Mutating a nanobody against a Thermoprotei SCP2 domain

An acidic glutamate sat on a strand of the target, an SCP2 domain-containing protein from Thermoprotei, beside a helical surface bearing asparagines and lysines. The binder facing this site was a nanobody of 114 residues. All structures here were computed, and every effect reflects how a predicted interface was rated, with nothing measured.

Target sequence: MSTFIFPSPEWAKKFCEALNNSKEYGEAGRVWVWPILFITTDLPENLRNLYPSDKPGFILDLYNGECRESRFFEDSSKADAPFVIIARFRDWVDVIQGRESPLSAFLKRKLVLVKGDMSAILRYVNAAIEMVKTAQSVGGV

Starting nanobody: QVQLVESGGGLVQAEGSLRLSCLVSGDTFSTNALGWYRQAPGKQREFVARILANGDTFYADSVRGRFTISKDNSKKTLYLQMGSLQPEDTAVYYCRLLAGREYWGQGTQVTVSS

Residues were numbered sequentially along each chain, without an antibody numbering scheme. The nanobody's Tyr37, Arg50 and Arg96 surrounded the target's Glu66. Its CDR2 loop lay over the target's Asn21 and Lys23, and CDR3 reached Asn20, Arg68 and Ser70. Mutations were always in the nanobody, and each mutant was made from and compared with the best design so far.

The first mutant combined Ala33→Val in CDR1 with Arg101→Pro and Glu102→Asp in CDR3. Ala33 had grazed the target's Asn20 and Asn21, Arg101 had brushed Arg68, and Glu102 had rested against Arg68. The set was expected to hurt badly. No reliable complex emerged, and although proline may have distorted CDR3, no single mutation could be blamed.

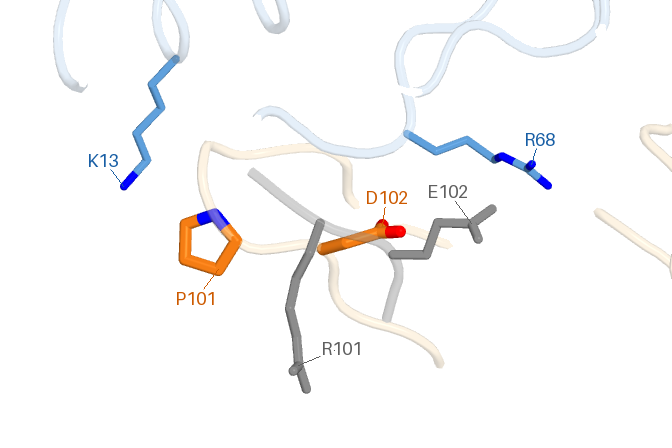
Glu102→Asp and Arg101→Pro near the target's Lys13 and Arg68, with old side chains gray, new ones orange and target residues blue. The close-ups each come from a single predicted structure, whose polar contacts are dashed; the text goes by what most predictions agree on, which may be fewer bonds.

Leu52→Thr changed a CDR2 residue that lay against the target's Asn21 and Lys23. This was expected to help, and the mutant became the best design so far. Threonine kept the Asn21 contact and let go of Lys23. A compact, partly polar side chain probably suited this polar patch better than leucine.

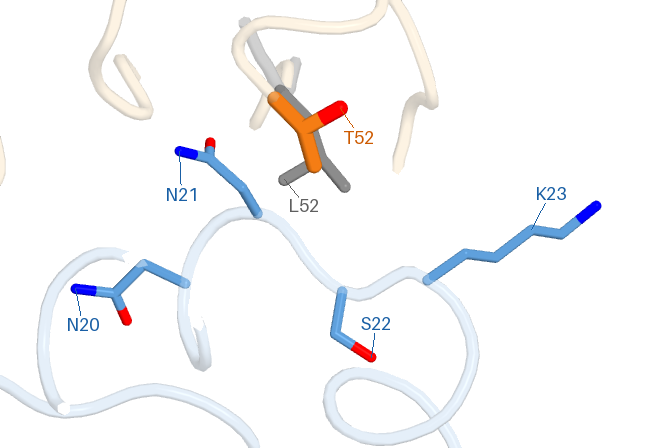
Leu52→Thr beside the target's Asn20, Asn21, Ser22 and Lys23.

Gly100→Asp added a side chain in CDR3, where glycine had formed a backbone-to-backbone hydrogen bond with the target's Ser70. The mutation was expected to hurt considerably. Asp100 made a backbone hydrogen bond with Glu17 instead, and the nanobody's Glu102 came off Arg68, while its Asp61 gained a salt bridge to Arg30. In this setting CDR3 seemed to have slipped from the target's strand.

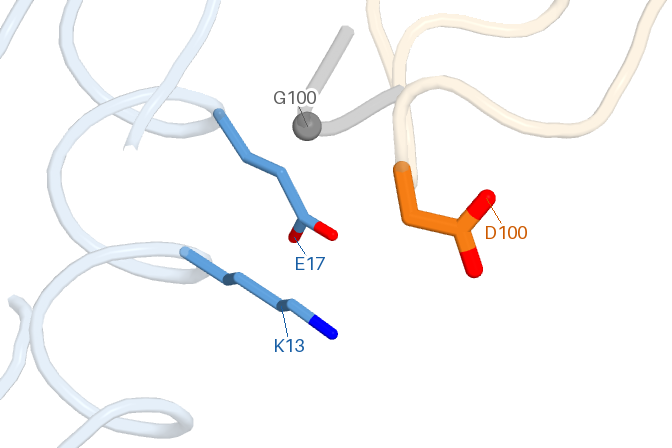
Gly100→Asp with the target's Lys13 and Glu17.

Asn32→Lys, Thr52→Asn and Ala53→Tyr came together. All the old residues had met the target's Asn21: Asn32 lightly, as it did Glu17, Thr52 by packing, and Ala53 through a backbone hydrogen bond. The combination was expected to hurt greatly, and its placement on the target was uncertain. Larger side chains may have crowded the helix.

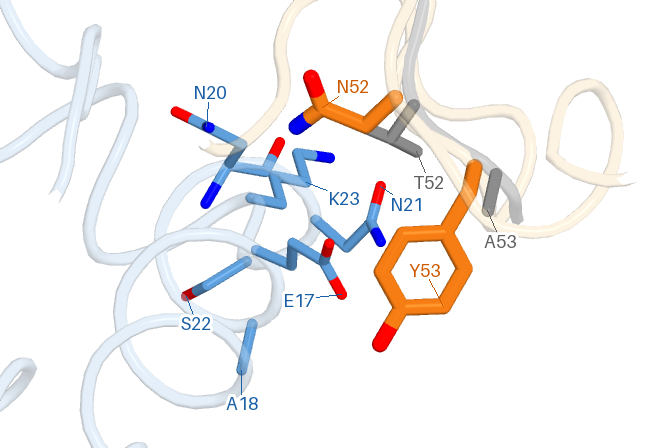
Thr52→Asn and Ala53→Tyr, overlaid on the earlier pose, near the target's Asn20, Asn21 and Lys23.

Thr52→Gly removed the side chain resting on the target's Asn21. On its own it was expected to hurt severely, leaving no dependable binding pose. Smaller was therefore not simply better. Threonine probably supplied both a useful contact and some stiffness to CDR2.

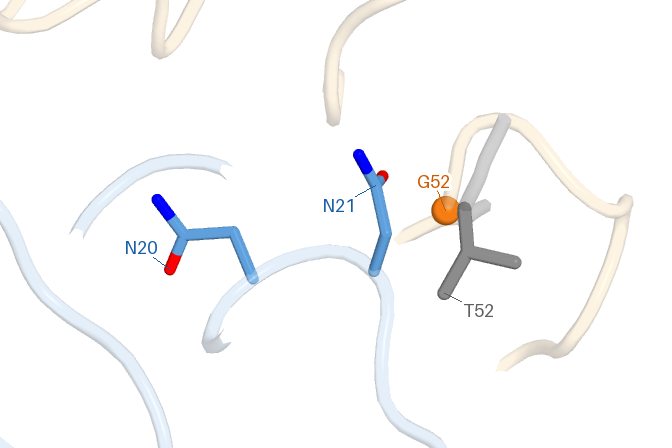
Thr52→Gly next to the target's Asn20 and Asn21.

Another mutant carried Asp56→Ser, Gly100→Asp and Glu102→Gln. Asp56 had touched the target's Lys23, Gly100 had bonded to the Ser70 backbone, and Glu102 had both packed against Arg68 and shared a backbone hydrogen bond with it. Together they were expected to help greatly, and all were carried forward.

Ser56 and Gln102 stayed against Lys23 and Arg68, though the backbone bond to Arg68 was gone. Asp100 kept the Ser70 backbone bond, added a further hydrogen bond there, touched Cys16 and formed a salt bridge with Lys13, despite the like charge of nearby Glu17. The nanobody's Ala33 also settled onto Asn21, and Tyr37 took over from Arg50 in packing against Glu66. Since Asp100 alone had fared poorly, its value evidently depended on one or both companions. Removing other negative charges may have let CDR3 sit differently.

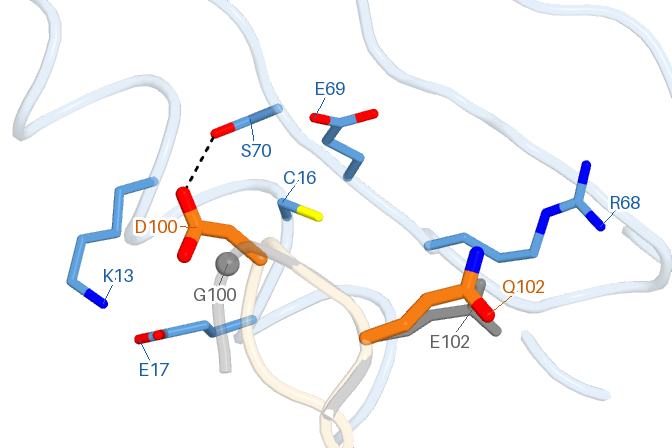
Gly100→Asp and Glu102→Gln among the target's Lys13, Cys16, Glu17, Arg68 and Ser70.

Leu98→Ser replaced a CDR3 residue that lay against the target's Asn20 and made a backbone hydrogen bond with it. The swap was expected to make little difference and was not kept. Ser98 hydrogen-bonded to Glu17, the nanobody's Arg96 gained a salt bridge to Glu17, and Arg50 lost its bridge to Glu66. Gains and losses in the shifted pose apparently balanced.

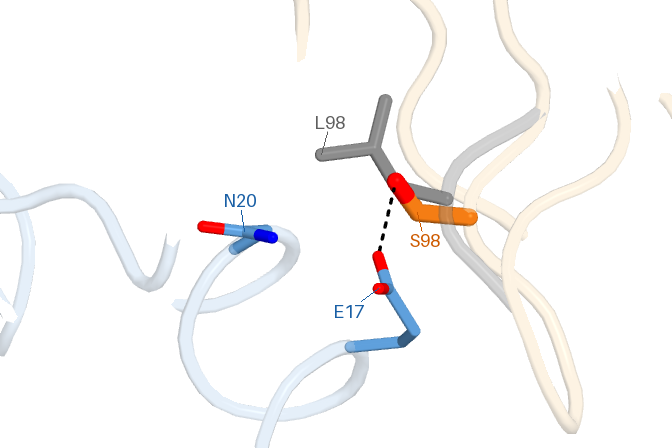
Leu98→Ser with the target's Glu17 and Asn20, the old binder overlaid on the new pose.

Gln102→Trp altered the residue lying along the target's Arg68. It was expected to hurt a great deal, and no trustworthy pose was found. Tryptophan can stack on arginine, but its rigid ring was probably too bulky for a place that had held glutamate and glutamine.

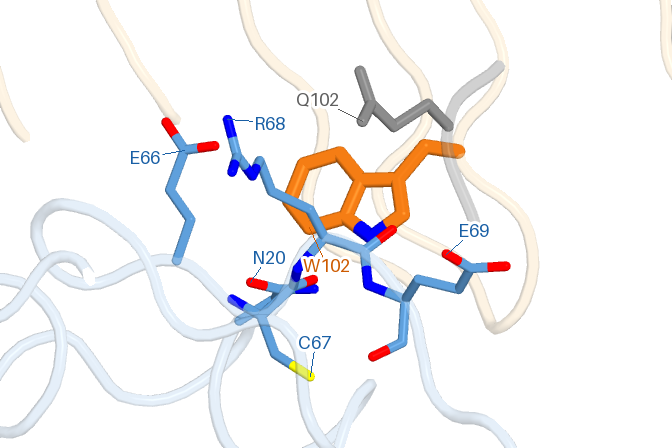
Gln102→Trp, overlaid on the earlier pose, by the target's Glu66, Arg68 and Glu69.

Leu34→Met was joined by two reversions, Thr52→Leu and Asp100→Gly. Leu34 had no lasting target contact, Thr52 touched Asn21, and Asp100 engaged Lys13, Cys16 and Ser70. These were expected to hurt substantially. Met34 stayed off the target, Leu52 reached Lys23 again, and Gly100 kept only the Ser70 backbone bond. Losing the Lys13 salt bridge plausibly contributed, but leucine at 52 had already been the poorer choice, so the cost could not be apportioned.

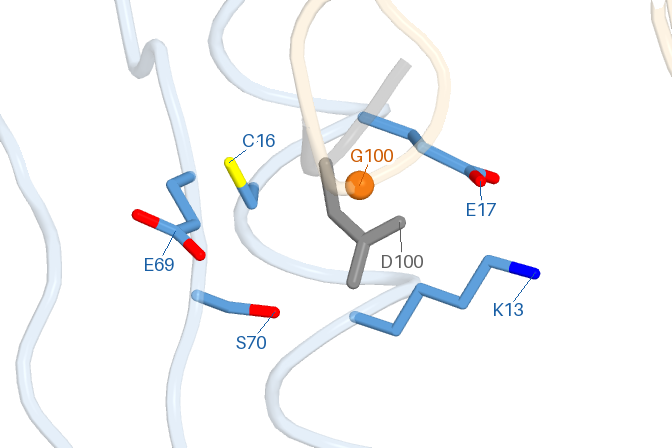
Asp100→Gly with the target's Lys13, Cys16, Glu17 and Ser70.

Ala33→Leu, Ser56→Asn and Leu98→Lys spanned all three CDRs. Ala33 had nestled against the target's Asn20 and Asn21, Ser56 against Lys23, and Leu98 against Asn20. This mutant was expected to hurt markedly, and it could not be placed with confidence. Leucine may not have fitted alanine's small space, though the other mutations could equally have mattered.

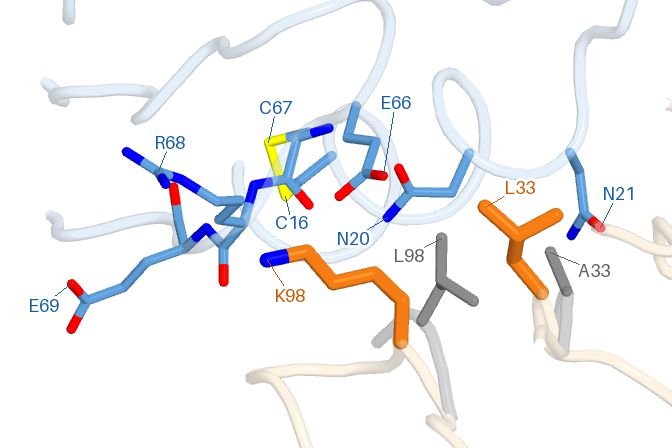
Leu98→Lys and Ala33→Leu, overlaid on the earlier pose, near the target's Asn20, Asn21 and Glu66.

Arg50→Leu, Phe58→Leu and Arg96→Lys were tried as a group. Both arginines had formed salt bridges with the target's Glu66, Arg50 had also hydrogen-bonded to the backbone of Asn20 and Gly65, and Phe58 had covered Lys23 and Gly26. The trio was expected to hurt heavily, with no convincing complex predicted. Leucine could make none of Arg50's polar bonds, which offered a likely but unisolated cause.

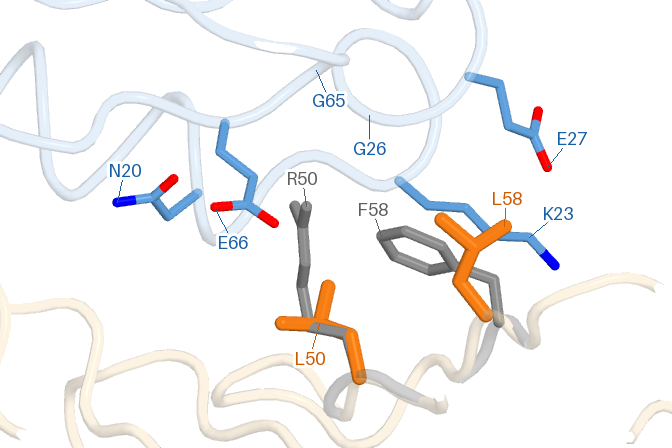
Arg50→Leu and Phe58→Leu, overlaid on the earlier pose, with the target's Asn20, Lys23, Gly26, Gly65 and Glu66.

Next came Asn32→Ser, Thr52→Asn and Asp100→Gly. Asn32 had skimmed the target's Glu17 and Asn21, Thr52 had sat on Asn21, and Asp100 had linked Lys13, Cys16 and Ser70. They were expected to hurt sharply, and the pose became unreliable. Giving up both Thr52 and Asp100 was again a plausible explanation.

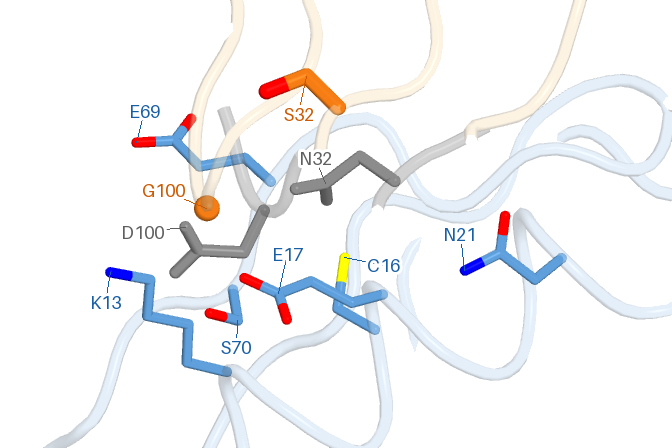
Asp100→Gly and Asn32→Ser near the target's Lys13, Glu17, Asn21 and Ser70.

Arg50→Pro changed the CDR2 residue bonded to the target's Asn20, Gly65 and Glu66. This single mutation was expected to hurt drastically, and no firm pose remained. Proline lacked arginine's charge and hydrogen-bond donors, and it may also have disrupted the nanobody's own strand.

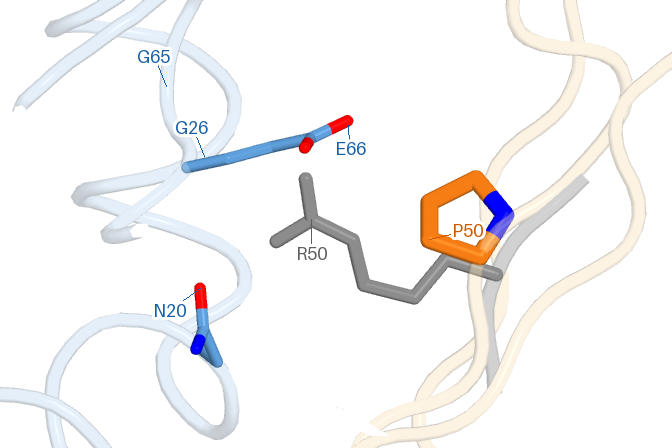
Arg50→Pro, overlaid on the earlier pose, facing the target's Asn20, Gly65 and Glu66.

Arg96→Asp reversed the charge of a CDR3 residue salt-bridged to the target's Glu66. The reversal was expected to hurt badly and yielded no credible complex. It probably replaced attraction with repulsion at the center of the interface.

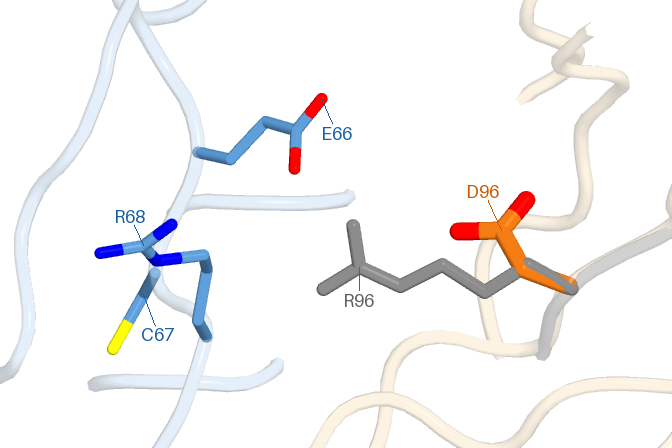
Arg96→Asp, overlaid on the earlier pose, opposite the target's Glu66, Cys67 and Arg68.

Phe58→Ile exchanged the CDR2 ring that covered the target's Lys23 and Gly26. It was expected to help, and this became the best design so far. Isoleucine touched the same residues, so the contacts did not explain the gain. Its branched shape may have fitted the helix more snugly.

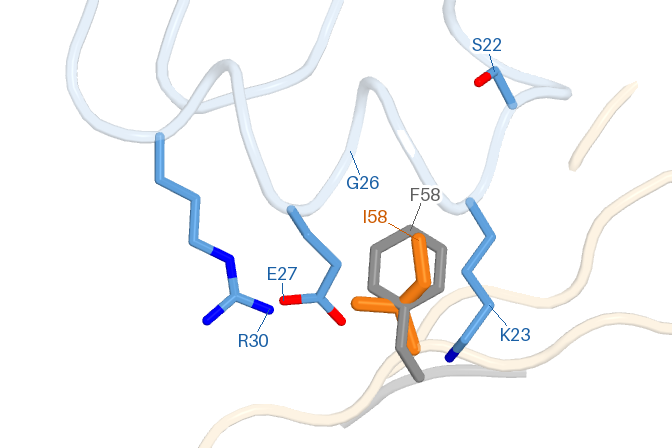
Phe58→Ile against the target's Lys23, Gly26 and Glu27.

Ser56→Lys, Tyr59→Lys and Ala99→Pro were then combined. Ser56 had touched the target's Lys23, Tyr59 had just reached Arg30, and Ala99 had made a backbone hydrogen bond with Asn20. The result was expected to hurt, though less than the other setbacks. Lys56 gained a salt bridge to Glu24, Lys59 a backbone hydrogen bond with Arg30, and Pro99 contacts with Cys16, Glu17 and Arg68. However, Ala99's bond disappeared, as did Arg50's bond to Asn20 and the packing of Ala33 on Asn21 and Tyr37 on Glu66. The new contacts seemed not to repay those central losses.

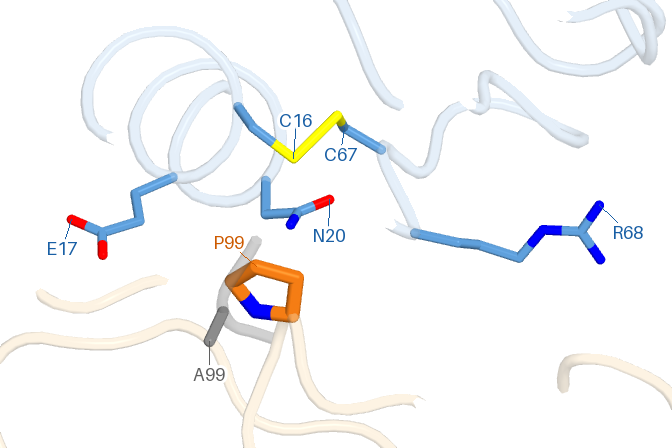
Ala99→Pro among the target's Cys16, Glu17, Asn20 and Arg68.

The best design overall carried Leu52→Thr, Asp56→Ser, Phe58→Ile, Gly100→Asp and Glu102→Gln. Its interface was confidently predicted and rated far above that of the start.

Final nanobody: QVQLVESGGGLVQAEGSLRLSCLVSGDTFSTNALGWYRQAPGKQREFVARITANGSTIYADSVRGRFTISKDNSKKTLYLQMGSLQPEDTAVYYCRLLADRQYWGQGTQVTVSS

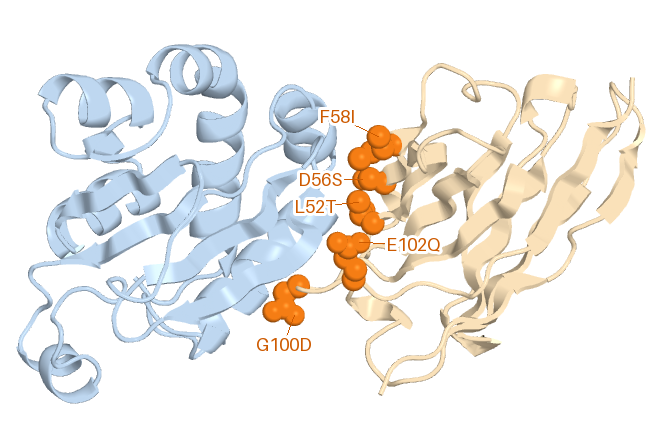
The final complex, with the target pale blue, the nanobody pale orange and side chains that differ from the start as orange spheres.

For this target, the predictions favored a positively charged center, with the nanobody's Arg50 and Arg96 meeting the target's Glu66 and Tyr37 hydrogen-bonding alongside. Over Asn20 and Asn21 they favored threonine at 52, and the best design kept alanines at 33, 53 and 99, each making a backbone hydrogen bond there. Isoleucine at 58 was preferred to phenylalanine over Lys23 and Gly26. Aspartate at 100, reaching Lys13 and Ser70, was favored only in the company of Ser56 and Gln102, while position 98 accepted leucine or serine.

The predictions argued against proline at 50, an acid at 96, glycine at 52 and tryptophan at 102. Less certainly, because the mutations came in groups, they also disfavored bulk over the two asparagines and proline in CDR3.